# Minibinder substitutions against a cupin domain

The target is a cupin type-2 domain-containing protein from the TACK group.

Target sequence: MQVSKGPDPATVASNVYTLLMENDRVRVFDVHFKPGATAKMHWHPDHLGYVLKGGKLELTMKDGTINKLEVSTGKTFFLESQTHEAVNTGKTDVHLIVTELKR

Starting binder sequence: MALSPAIRRYLRLLMAALEDEAFMRRARREGRRMVRRAEAEGNSPYFDFDDEEDGDGSEDGRLIRFPILVYYFLDRADERRRREEEEEQQQ

Folding the sequences together gives this model.
Amino acid sequence: MQVSKGPDPATVASNVYTLLMENDRVRVFDVHFKPGATAKMHWHPDHLGYVLKGGKLELTMKDGTINKLEVSTGKTFFLESQTHEAVNTGKTDVHLIVTELKR
Amino acid sequence: MALSPAIRRYLRLLMAALEDEAFMRRARREGRRMVRRAEAEGNSPYFDFDDEEDGDGSEDGRLIRFPILVYYFLDRADERRRREEEEEQQQ
């Protein structure tokens, strides 16, 4: 019943996002950025990230705002629904588990 | 694609917790505490839960906490929806 509000990362960013599991409440993705990899502009509902291997990401929001993030191994974050592009600007892999919350 | 042991454990914990009322009580209590601390420490473009005070700092402690936060936010969304339905029925 979840209606997407924008591009699906499983489709437009499949080089980075791999769907691991989906049920009525969540979608869970393996998210792997090699150095320089780009997840093209995509939409998320409210979502959480768990950092398996940290590094430097740069998010470009739909309105053009650029957010530079240093994500640390073992940290968790929660972000409200948004549309963004993400690039690994570091020299090492970045690996996350992203869990999207339906509704 | 080969799933790491950490990812498999996370998926197993997440799936098991969906129907566990004891886990939901824990998620409400611990999730609220974690969120309150993050709010007291300030707002950032992202919401980062530091586990120094609430956990032993081990990888297992952080991994177990991730599903707690997932269910906390799911529970909050359900609570909001139920309130909205009750208000609609009272109109």

All structures here are predicted, and every change in binding is a model's assessment of a predicted interface, not a measurement.

## Helices 1 and 3 and their surroundings

The first design is L11M/F66W. In helix 1, binder L11 rests on target L20 and V28; in helix 3, F66 covers target L48, G49, Y50 and T76. Predicted binding is about the same, so the starting design stays. M11 loses target V28, while W66 keeps the old contacts and adds target I97, suggesting room for a larger ring.

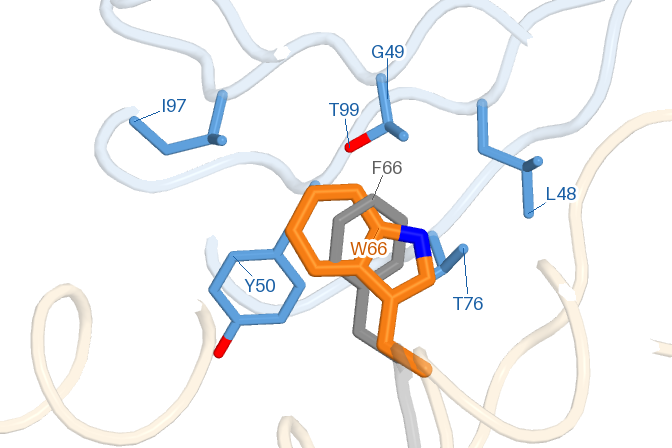
F66W beside target L48, G49, Y50, T76 and I97, with the old side chain gray, the new one orange and target residues blue. Dashes in these pictures mark polar contacts in a single prediction; some don't hold up in repeat predictions, and the text doesn't count them.

Next comes F47S/L74Q. Binder loop residue F47 grazes target T76, F77 and F78, and L74 in helix 3 lies against target R25 and L101. The design ranks lower and has no reliable pose. Both substitutions trade a hydrophobic side chain for a polar one, and either could be responsible.

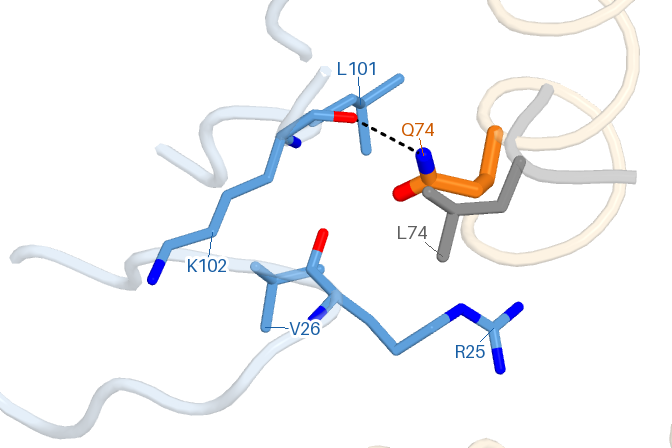
L74Q with target R25, V26, L101 and K102.

M34R/A77Q changes binder positions in helices 2 and 3, neither in steady contact with the target. The ranking holds level. R34 stays clear of the interface, while Q77 reaches target L101 and binder L74 picks up target V26, with no net benefit.

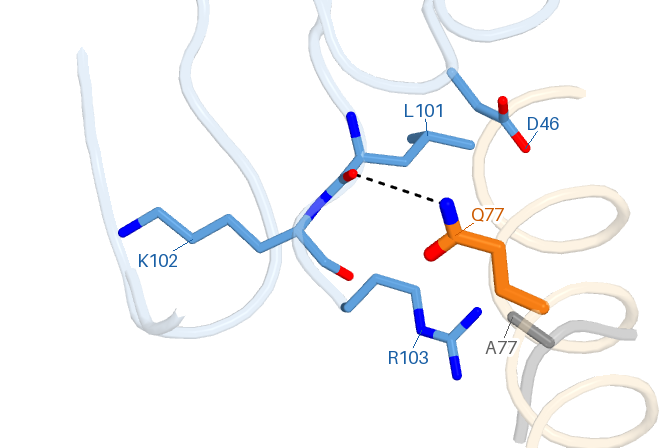
A77Q with target D46, L101, K102 and R103.

M1N/L18H alters the binder's first residue, which has no lasting contact, and L18 in helix 1, which leans on target R25. No real change in binding is predicted. H18 only brushes target N23 and D24, so leucine's contact seems dispensable.

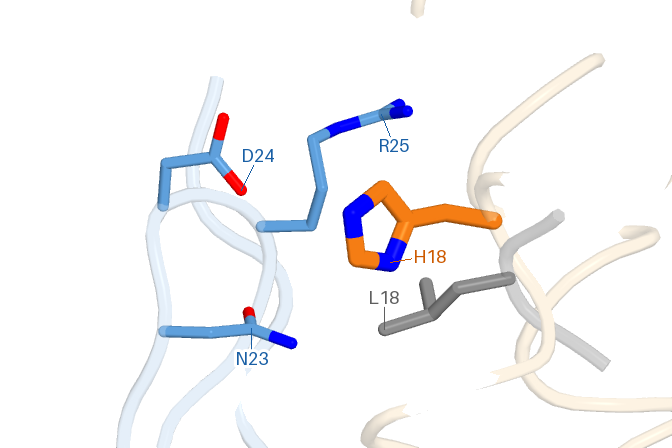
L18H with target N23, D24 and R25.

L74D puts an acid where the binder's leucine meets target R25 and L101. It is predicted to impair binding, and the model finds no dependable pose. Despite the nearby arginine, the site probably needs a nonpolar partner for target L101 and the aliphatic stem of R25.

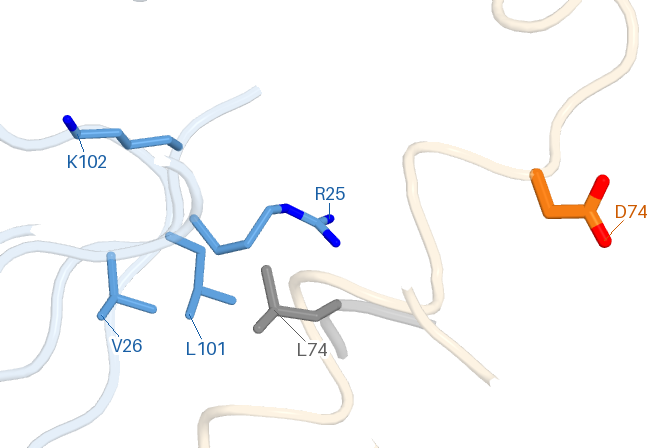
L74D, laid onto the earlier design's pose, with target R25, V26, L101 and K102.

V70L/L74D repeats that substitution and enlarges binder V70, which sits on target T99 one turn earlier. This design ranks far lower than the starting one, again without a trustworthy pose. The drop exceeds that of L74D alone, so leucine may crowd position 70, at least in this combination.

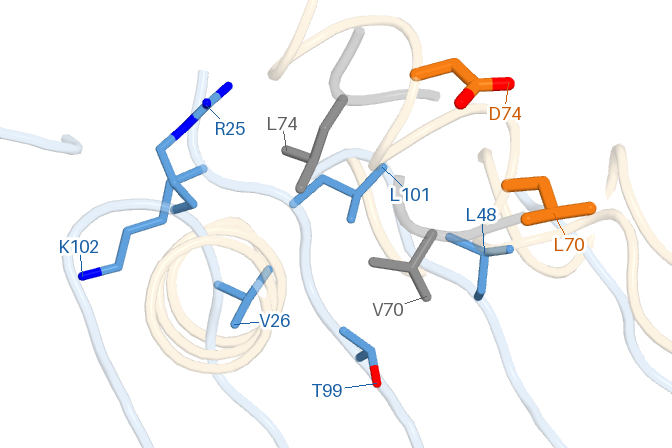
V70L/L74D, laid onto the earlier design's pose, with target R25, V26, L48, T99, L101 and K102.

L11M/F73V changes the binder leucine on target L20 and V28, along with F73 in helix 3, which contacts target L48 and F78. It is expected to be a weaker binder. M11 touches target L20 and M21, V73 has no steady partner, and the pose shifts, taking binder V70 off target T99. Since L11M was tolerated alongside F66W, the missing ring is the likelier cause.

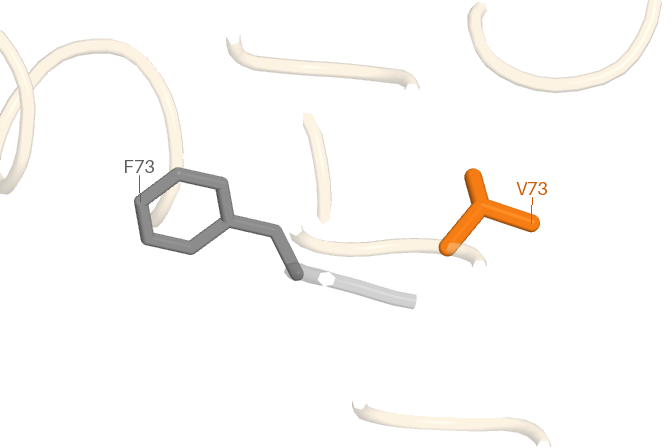
F73V, with the old binder laid onto the new pose and no target residue close enough to draw.

F73L replaces only that binder ring against target L48 and F78. The design is predicted to bind worse. Leucine keeps target L48 but misses F78, and the salt bridge from binder D78 to target R25 disappears. Hydrophobicity alone appears insufficient here.

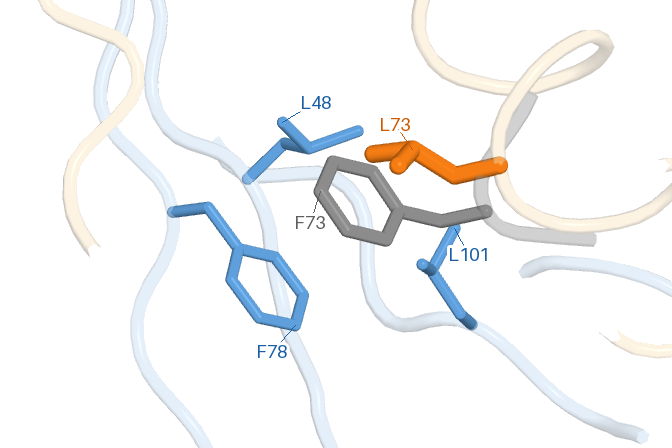
F73L with target L48, F78 and L101.

## The loop along target residues 75 to 78

Y46T shortens the binder loop residue lying on target F77. It ranks about level with the starting design. Threonine only skims target K75, T76 and F77, which suggests the tyrosine contributes little overall.

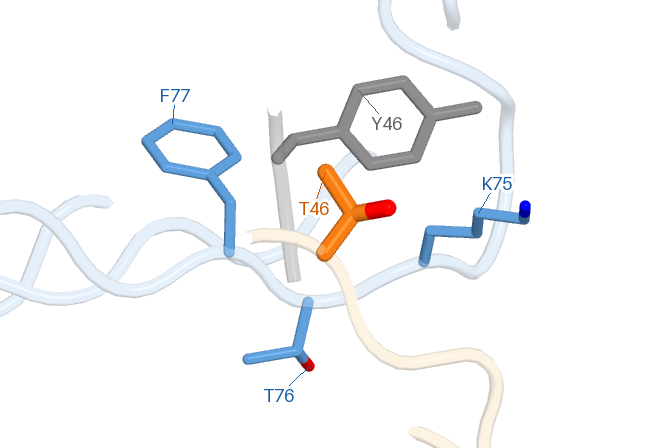
Y46T with target K75, T76 and F77, the old binder laid onto the new pose.

Y46F removes just the hydroxyl from the same binder residue on target F77. This is predicted to improve binding, and it becomes the best design so far. F46 contacts target L69 and V71 as well as F77, probably because a wholly nonpolar ring can settle into a patch that suits neither a hydroxyl nor a short side chain. Elsewhere, binder I7, Y10 and F66 gain target D30, V28 and I97, respectively.

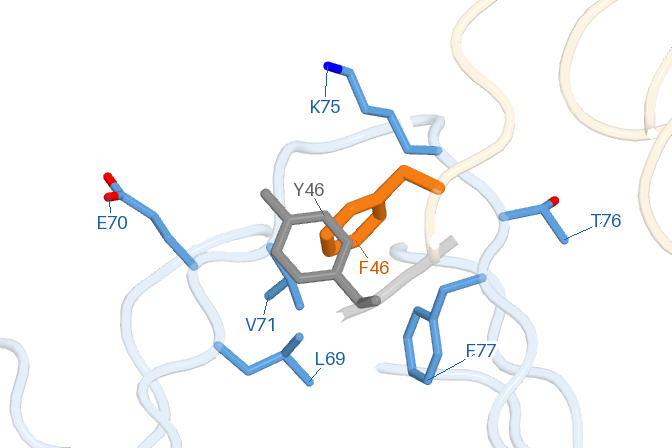
Y46F with target L69, V71, F77 and their neighbors, the old binder laid onto the new pose.

With Y46F carried forward, F47W enlarges the adjacent binder residue, which now lies along target T76, F77 and F78 and forms a backbone hydrogen bond with T76. The design ranks lower. W47 retains only target F78, and the hydrogen bond is lost. The indole may be too bulky to let the loop lie against the strand.

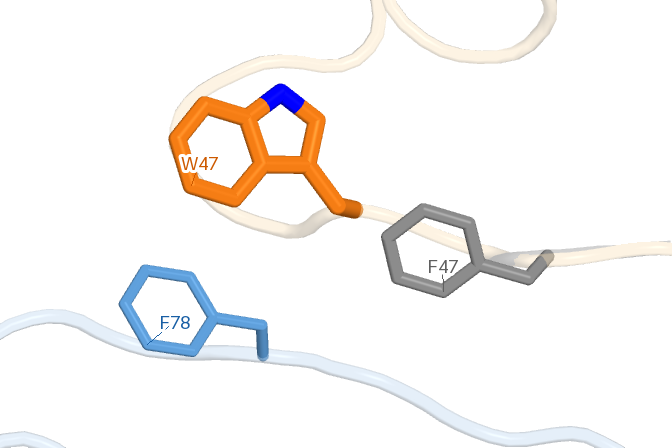
F47W with target F78, the old binder laid onto the new pose.

## The helices across the target's sheet

F73I puts a beta-branched side chain in place of the binder ring on target L48 and F78. A much weaker binder is expected. Isoleucine touches both and adds target L101, but the pose shifts and binder P45 loses its backbone hydrogen bond to target F78. Together with valine and leucine, this suggests a flat ring helps seat the binder.

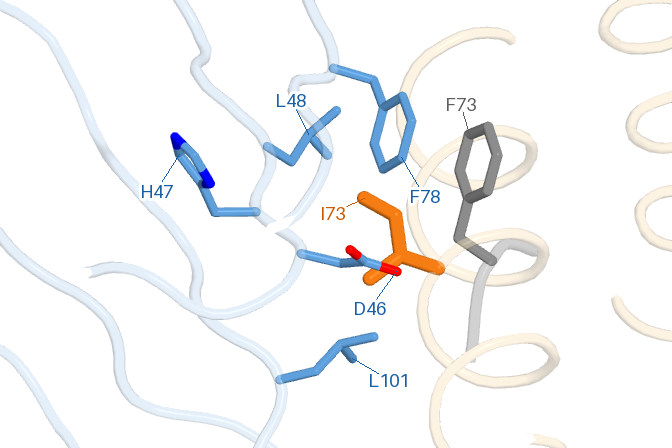
F73I with target D46, H47, L48, F78 and L101.

M15W enlarges a binder residue in helix 1 that only lightly meets target M21. It is predicted to impair binding severely. W15 presses on target M21 and N23, but the contacts that binder I7, Y10 and F66 gained with Y46F vanish. The bulk may lever the helices out of their preferred seating.

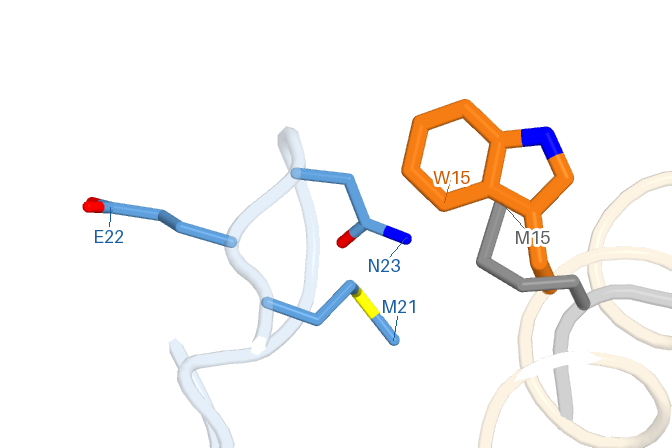
M15W with target M21, E22 and N23.

I7R introduces a charge in helix 1, where binder I7 contacts target L20, D30, L52 and I97. The design ranks far lower. Arginine forms a salt bridge with target D30 and a hydrogen bond to H95, yet loses L20, and binder F46 and F47 give up some of their contacts. Fitting a long, charged side chain beside target L52 and I97 probably costs more than those bonds return.

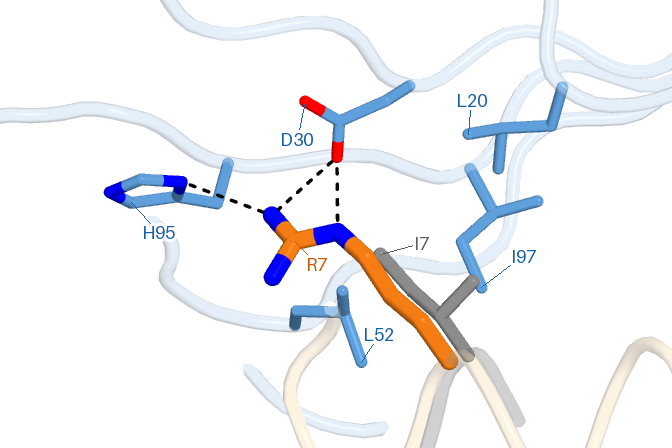
I7R with target L20, D30, L52, H95 and I97.

I7T/A77L shrinks that same binder isoleucine among target L20, D30, L52 and I97, and extends A77, which has no steady partner. The pair is expected to give a stronger binder and joins Y46F in the best design so far. T7 keeps only target I97, binder L3 reaches target L20, and L77 rests on target L101. Leucine may suit that surface better than the earlier glutamine, but neither substitution is tested alone, so the gain cannot be assigned.

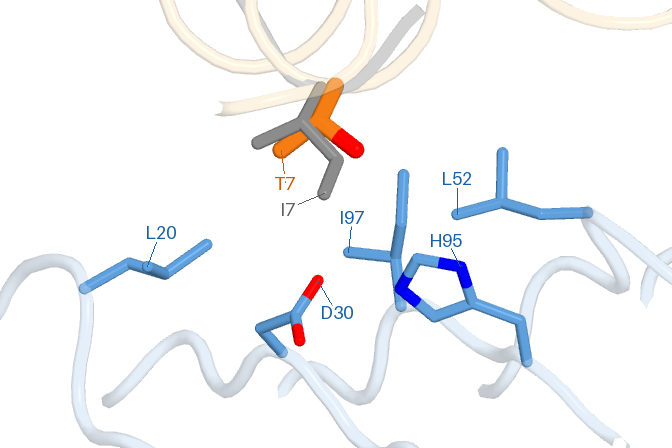
I7T with target L20, D30, L52, H95 and I97.

On this background, L18F/F73Y changes binder L18, now just grazing target N23, and the ring on target L48 and F78. Predicted binding hardly moves, and neither substitution is kept. F18 spreads over target N23, R25 and V26, while Y73 preserves the phenylalanine's contacts, consistent with an aromatic preference there.

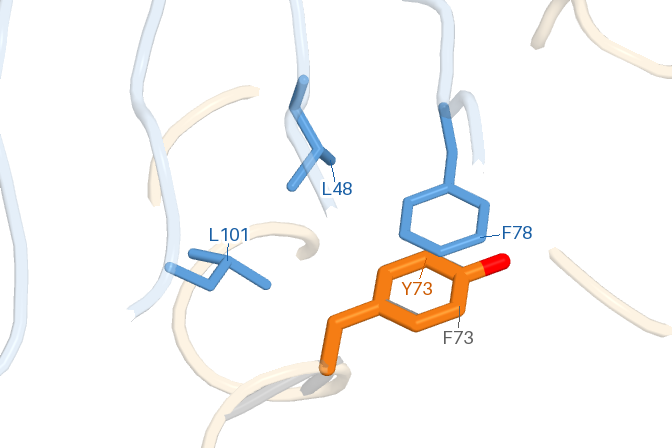
F73Y with target L48, F78 and L101.

D48A/L63W removes the binder loop's salt bridge to target K75 and enlarges L63, which meets target Y50 from helix 3. The design is predicted to bind much worse. A48 scarcely reaches target K75, and although W63 adds target L52, binder R62 and F66 lose target G74 and I97, respectively. The lost charge, the added bulk or both could explain the drop.

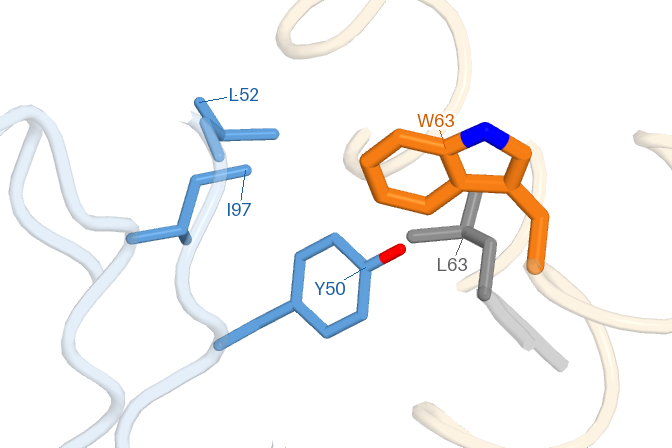
L63W with target Y50, L52 and I97.

## The complex as a whole

The best design overall is I7T/Y46F/A77L. It ranks far higher than the starting design, and its interface is predicted with confidence.

Final binder sequence: MALSPATRRYLRLLMAALEDEAFMRRARREGRRMVRRAEAEGNSPFFDFDDEEDGDGSEDGRLIRFPILVYYFLDRLDERRRREEEEEQQQ

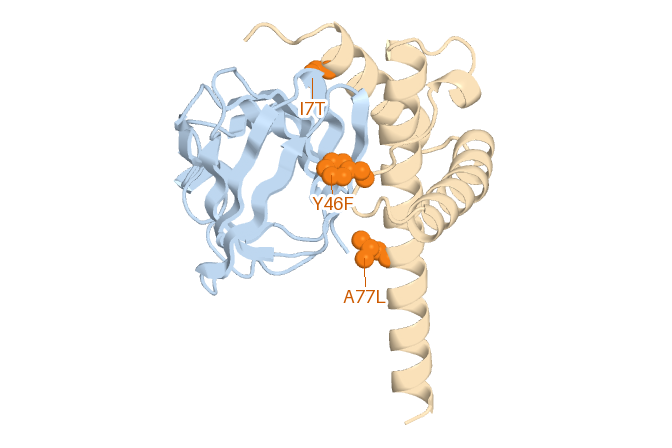
The final complex, with the target pale blue, the binder pale orange and the side chains that differ from the start as orange spheres.

## What this target wants from a binder

The predictions favor closely fitted, mostly nonpolar side chains over the target's strands. In the binder's loop, that means phenylalanine at 46 against target L69, V71 and F77, and at 47 along target T76 to F78. In helix 3, they favor an aromatic ring at 73 over target L48 and F78, and leucine at 74 against target R25 and L101. Threonine at binder position 7 and leucine at 77 are favored as a pair.

The best design also retains a ring at binder position 66 over target L48 to Y50, valine at 70, and a hydrogen bond from binder Y10 to target T99. Binder D48, D78 and E84 form salt bridges with target K75, R25 and R103, though their individual worth is untested. Binder positions 1, 18 and 34 appear tolerant.

The predictions disfavor arginine at binder position 7, aspartate at 74, aliphatic replacements at 73, tryptophan at 15 or 47, and the D48A/L63W pair. New contacts at one position tend not to pay when the rest of the interface loosens to accommodate them.